Mutations in a minibinder against a CheB-type methylesterase domain

The target is the CheB-type methylesterase domain of protein-glutamate methylesterase/protein-glutamine glutaminase 3 from Anaeromyxobacter dehalogenans.

Target sequence: DVPRGRVVAVAASTGGPAALQRILARLPAALPAPLLVVQHIALGFAEGFARWLASAGPLPARVARDGLLLEPGVVHVAPDDRHLGVSADGTRATVTDAAPVGGFRPSGTPLFRSVAAAYGAGAVGVILSGMGRDGVEGLADLRRAGGRVVAQEAASCAVDGMPGAARAAGLADAVLAPDAIADRLALWLRR

Starting binder sequence: SKEEIFRKIRERLGDELFEKLFEFYEEHHVEGNLAINFQDALNYVVKDKEEQKRLFFKILEVLEE

All structures and binding outcomes here are predictions from modelled interfaces, not measurements.

1. I36S changes a residue in the binder's third helix that packs against target Pro17, Phe45, Phe49 and Trp52. If this mutation were made, binding would probably be severely compromised. No reliable pose emerges, likely because a small polar serine cannot cover this hydrophobic patch. The starting sequence remains the working design.

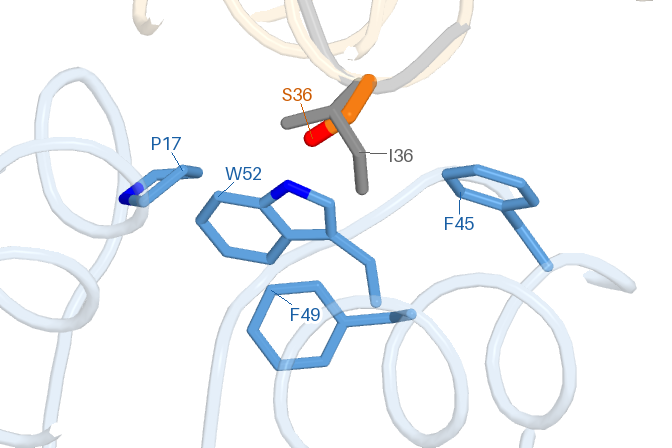
I36S laid onto the earlier pose near target Pro17, Phe45, Phe49 and Trp52, with the old side chain gray, the new one orange and target residues blue. Each close-up shows one of several predicted models, with close polar atoms joined by dashes; the text follows the consensus of the predictions, so the two can differ.

2. Y44H+F56N replaces binder Tyr44, which touches target Thr14, Met131 and Val159, and binder Phe56, which rests on target Ala42 and Phe45. In the model, the pair renders the binder far less sticky and is dropped. The complex has no dependable pose. Both sites lose nonpolar surface, and either loss could be responsible.

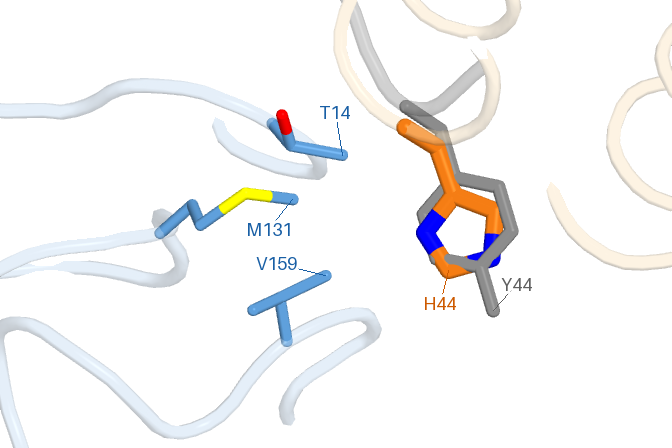
Y44H with target Thr14, Met131 and Val159.

3. I36V shortens the binder isoleucine lying against target Pro17, Phe45, Phe49 and Trp52. The predicted verdict is favorable, and this becomes the working design. Valine keeps all but the Phe49 contact. The backbone of binder Glu31 gains a hydrogen bond to target Gln21, while binder Phe57 leaves target Gly44. Unlike serine, valine stays hydrophobic, and its smaller size may let the neighboring loop settle closer.

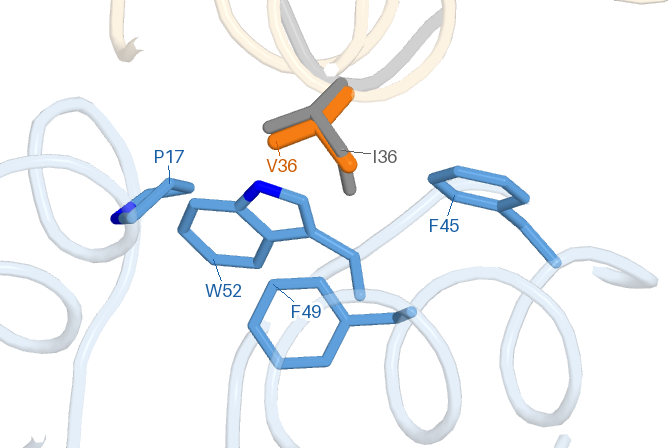
I36V with target Pro17, Phe45, Phe49 and Trp52.

4. Q52K+F56D alters the binder's fourth helix, where Gln52 grazes target Ile41 and Ala42, and Phe56 packs on target Ala42 and Phe45. Predicted binding is greatly diminished, and the pair is discarded. Lys52 makes no stable contact and Asp56 reaches only Ala42. Binder Leu60 picks up target Phe45, but binder Val36 loses it, and binder Asn43 loses its hydrogen bond to the target His40 backbone. A charge beside Phe45 is a plausible cause, though not an isolated one.

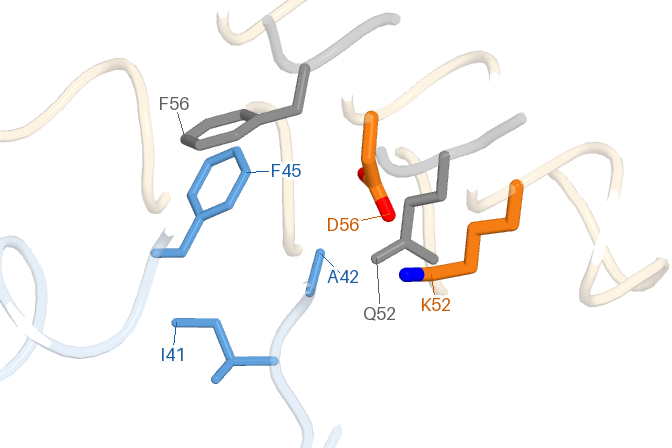
Q52K+F56D with target Ile41, Ala42 and Phe45.

5. K47S shortens a binder loop lysine that leans on target Met131. Binding would probably be essentially untouched, so the working design stands. Serine has no lasting contact with the target, suggesting that the lysine's contact contributes little.

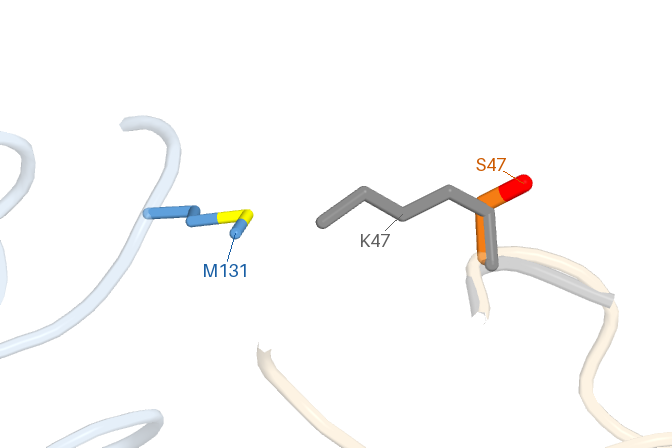
K47S with target Met131.

6. Q39D puts an acid in the binder's third helix, where glutamine packs on target Ile41, Ala42 and Phe45. The mutation renders the modelled binder much less sticky and is not kept. No trustworthy pose is found. A shorter, charged side chain may be hard to bury here, at least in this sequence background.

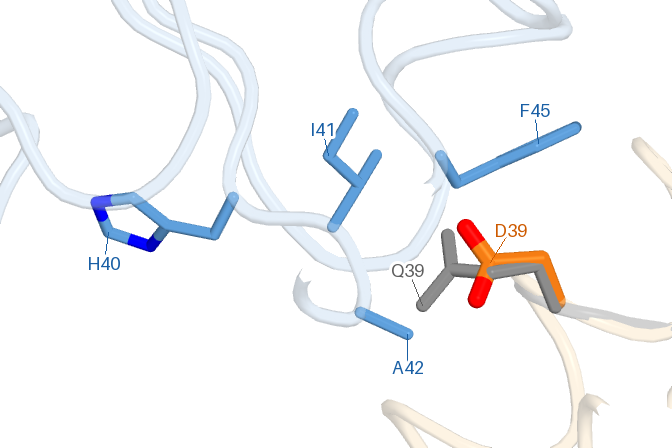
Q39D laid onto the earlier pose near target His40, Ile41, Ala42 and Phe45.

7. F24Y+K49Y changes binder Phe24, which sits in the second helix against target Thr14 and Ala158, and binder Lys49, which hydrogen-bonds to the target Gly103 backbone. The computed verdict is neutral, and neither is adopted. Tyr24 keeps the packing and adds a hydrogen bond to the target Gly15 backbone, while binder Asn43 gains target Thr14. Tyr49 gives up the Gly103 bond and only brushes target Leu43. Gain and loss may cancel.

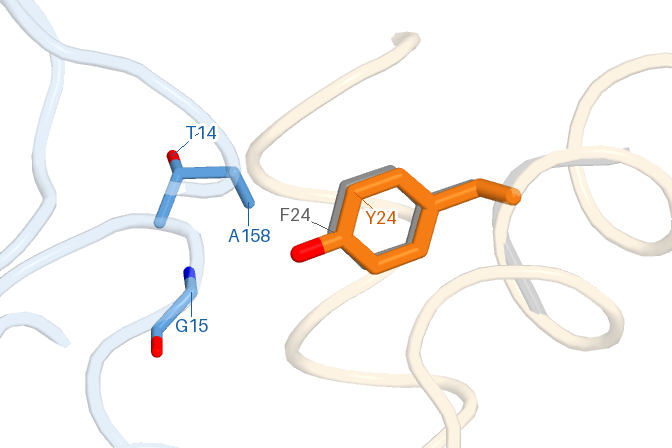
F24Y with target Thr14, Gly15 and Ala158.

8. A35F+Q39W enlarges two binder residues one helical turn apart: Ala35, against target Phe45, and Gln39, against target Ile41, Ala42 and Phe45. Expected binding is sharply diminished, and the pair is set aside. The model finds no convincing pose, probably because one or both rings crowd a closely packed surface.

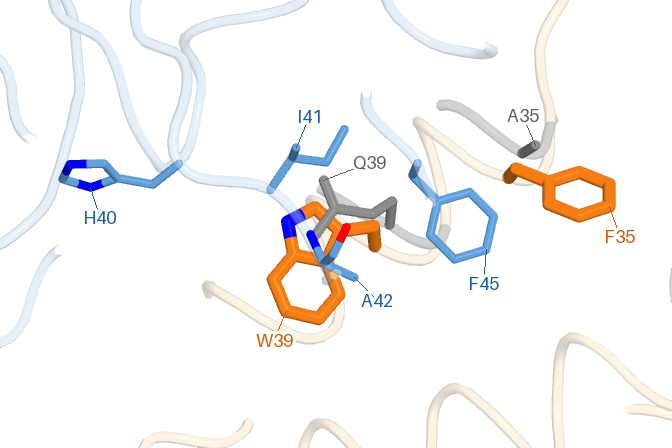
A35F+Q39W with target His40, Ile41, Ala42 and Phe45.

9. D40Y+Q52A replaces binder Asp40, which hydrogen-bonds to the target Gly15 backbone and touches target Pro17, and binder Gln52, which skims target Ile41 and Ala42. Binding would probably be badly compromised, so neither is retained. The pose becomes uncertain. Asp40 is the likelier loss, since a small carboxylate suits a glycine-rich loop's backbone amides better than a bulky ring does, but the pair cannot establish this.

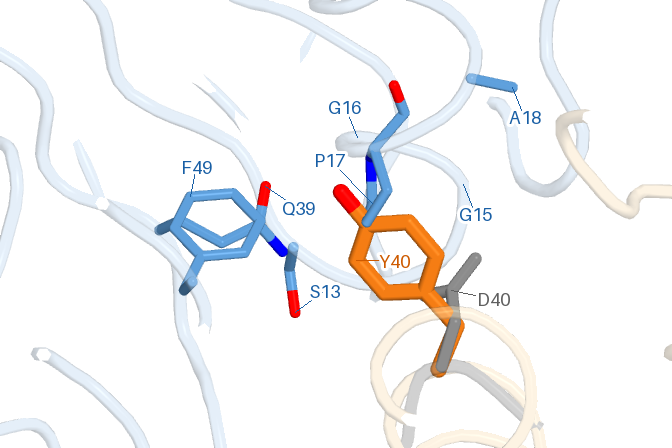
D40Y laid onto the earlier pose near target Ser13, Gly15, Gly16, Pro17 and Ala18.

10. K47S+F57Y removes the binder lysine beside target Met131 and adds a hydroxyl to binder Phe57, which lies just within reach of target Leu43. The binder is predicted to be about as sticky as before, and the working design is unchanged. Ser47 again lacks steady contact, while Tyr57 hydrogen-bonds to the Leu43 backbone. As K47S alone is neutral, this bond seems to add little, perhaps because water competes for it.

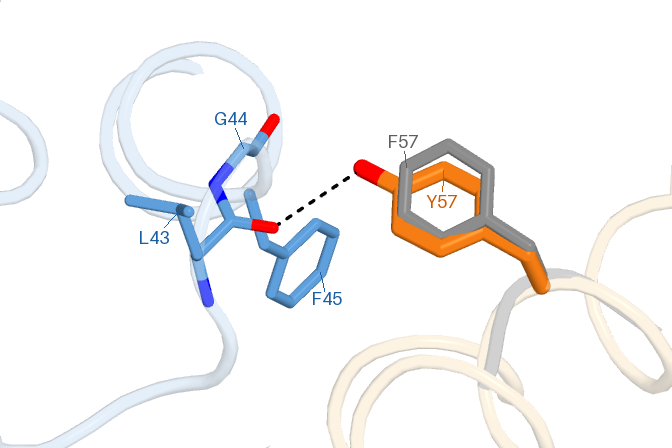
F57Y with target Leu43, Gly44 and Phe45.

11. A35V+K47Q changes binder Ala35, against target Phe45, and binder Lys47, against target Met131. The modelled verdict is unfavorable, and both are dropped. Val35 still packs on Phe45, while Gln47 makes only glancing contact with Met131. Since position 47 tolerates serine, suspicion falls on valine, whose branched side chain may fit less well in this helix.

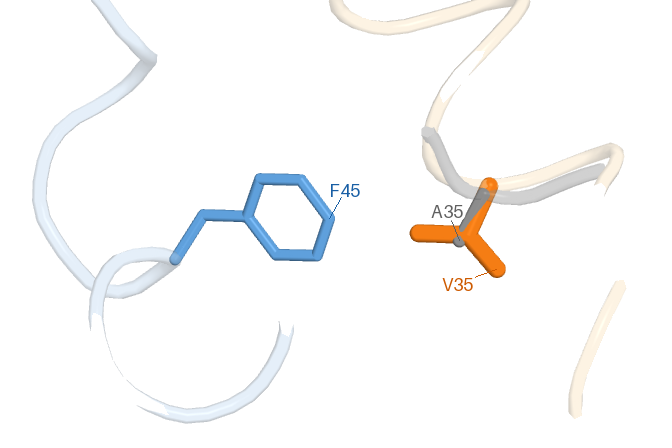
A35V with target Phe45.

12. Q39D+L60K replaces binder Gln39, against target Ile41, Ala42 and Phe45, and binder Leu60, a fourth-helix residue with no regular target contact. Predicted binding is enhanced, and both mutations enter the working design. Asp39 packs on Ile41 and Phe45 and hydrogen-bonds to the Ala42 backbone, while binder Val30 loses target Gln21. Lys60 makes no steady contact, yet it is the only difference from trial 6. It might offset the added charge or influence the binder's fold, but the contacts do not explain the reversal.

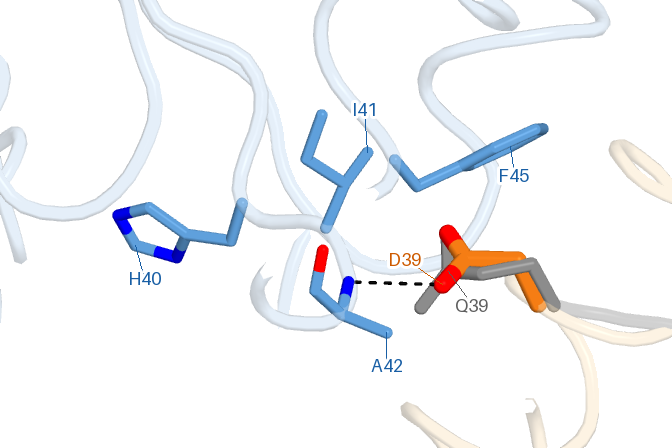
Q39D with target His40, Ile41, Ala42 and Phe45.

13. F24Y+K53R changes binder Phe24, against target Thr14 and Ala158, and binder Lys53, against target Leu43. Binding would probably be improved, and both are carried forward. Tyr24 again adds a hydrogen bond to the target Gly15 backbone, Arg53 keeps Leu43, and binder Val30 regains target Gln21. Here the new bond comes without sacrificing binder Lys49, which may explain the contrast with trial 7, although arginine or the changed background could also contribute.

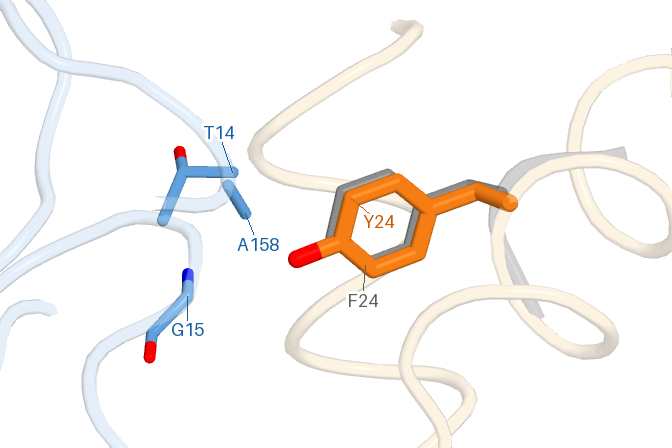
F24Y with target Thr14, Gly15 and Ala158.

14. N33L makes a binder loop residue that packs on target Trp52 hydrophobic. This renders the binder far less sticky in the prediction and is rejected. No credible pose remains. Leucine might seem suited to tryptophan, but asparagine often shapes turns and caps helices, and that may be its role here.

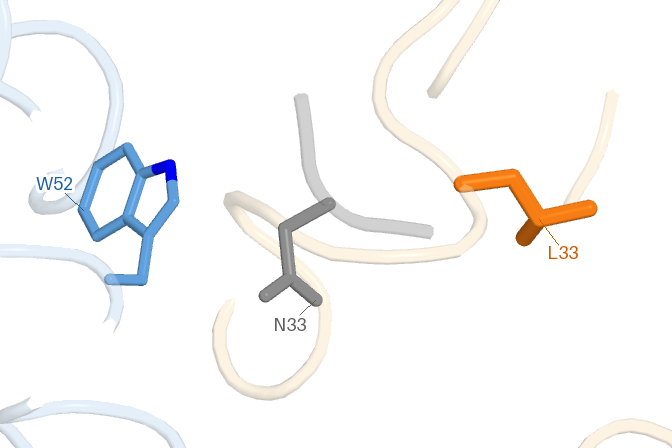
N33L laid onto the earlier pose near target Trp52.

15. Y24L+H28M replaces binder Tyr24, which contacts target Thr14, Gly15 and Ala158, and binder His28, which touches target Ala158. The predicted verdict is strongly unfavorable, and the working design stays. Leu24 loses steady contact, though Met28 reaches Thr14 and Ala158. Binder Glu31 loses its backbone hydrogen bonds to target Gln21 and Trp52, and binder Val36 loses target Phe49, a contact it has recovered in the working design. Removing the rings seems to shift the binder on the target.

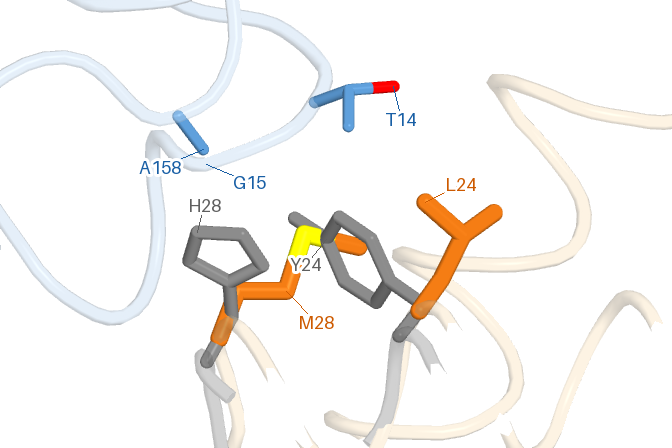
Y24L+H28M with target Thr14, Gly15 and Ala158.

16. Y24F+F56H removes the hydroxyl that links binder Tyr24 to target Gly15 and replaces binder Phe56, against target Ala42 and Phe45. Computed binding is greatly diminished, and neither is kept. Phe24 retains its packing without the hydrogen bond, His56 touches only Ala42, and binder Val36 loses target Phe45, Phe49 and Trp52. Earlier working designs carry Phe24, so the polar ring at 56 is the stronger suspect, though both may matter.

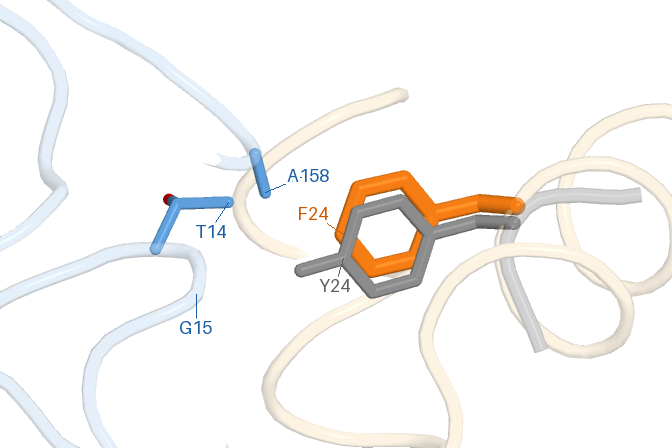
Y24F with target Thr14, Gly15 and Ala158.

17. E31D shortens a binder loop residue whose backbone hydrogen-bonds to target Gln21 and Trp52. Binding would probably be about the same, and the mutation is not adopted. Both bonds survive, and binder Phe57 packs on target Leu43. Side-chain length likely matters little because the main chain makes these bonds.

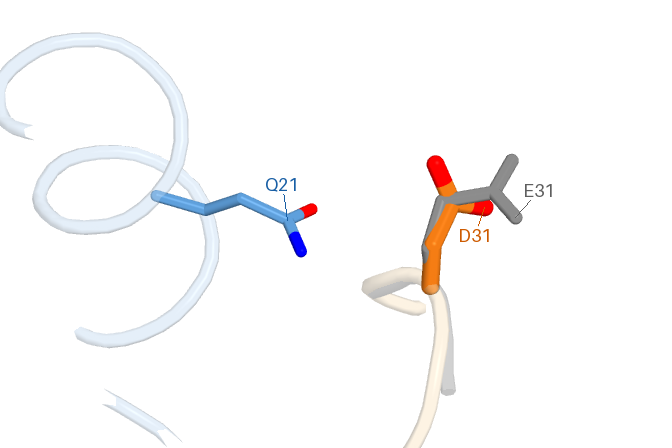
E31D with target Gln21.

The best design overall comes from trial 13 and carries F24Y+I36V+Q39D+K53R+L60K. Its modelled interface is confident, and its predicted binding is far better than that of the starting design.

Final binder sequence: SKEEIFRKIRERLGDELFEKLFEYYEEHHVEGNLAVNFDDALNYVVKDKEEQRRLFFKIKEVLEE

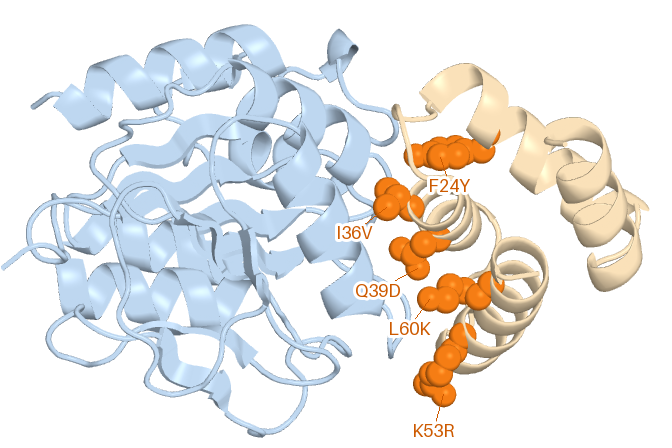
The final complex, with the target pale blue, the binder pale orange and side chains that differ from the start as orange spheres.

The predictions favor compact nonpolar side chains against the target's Pro17, Phe45, Phe49 and Trp52 patch, with valine at binder position 36 and alanine at 35, flanked by Val30 and Phe56. They also favor binder aromatics at 24 and 44, beside target Thr14, Ala158, Met131 and Val159.

Around this packing, the preferred design hydrogen-bonds to the target backbone: binder Tyr24 and Asp40 to Gly15, Asp39 to Ala42, Asn43 to His40, and Lys49 to Gly103. Asp39 is favored only together with Lys60, and Arg53 is supported only alongside Tyr24. Binder positions 31, 47 and 57 appear more forgiving.

The predictions argue against serine at binder position 36 and leucine at 33. Less certainly, because these mutations occur only in pairs, they argue against polar residues at 56, added bulk at 35, 39 or 40, histidine at 44, and loss of the rings at 24 and 28.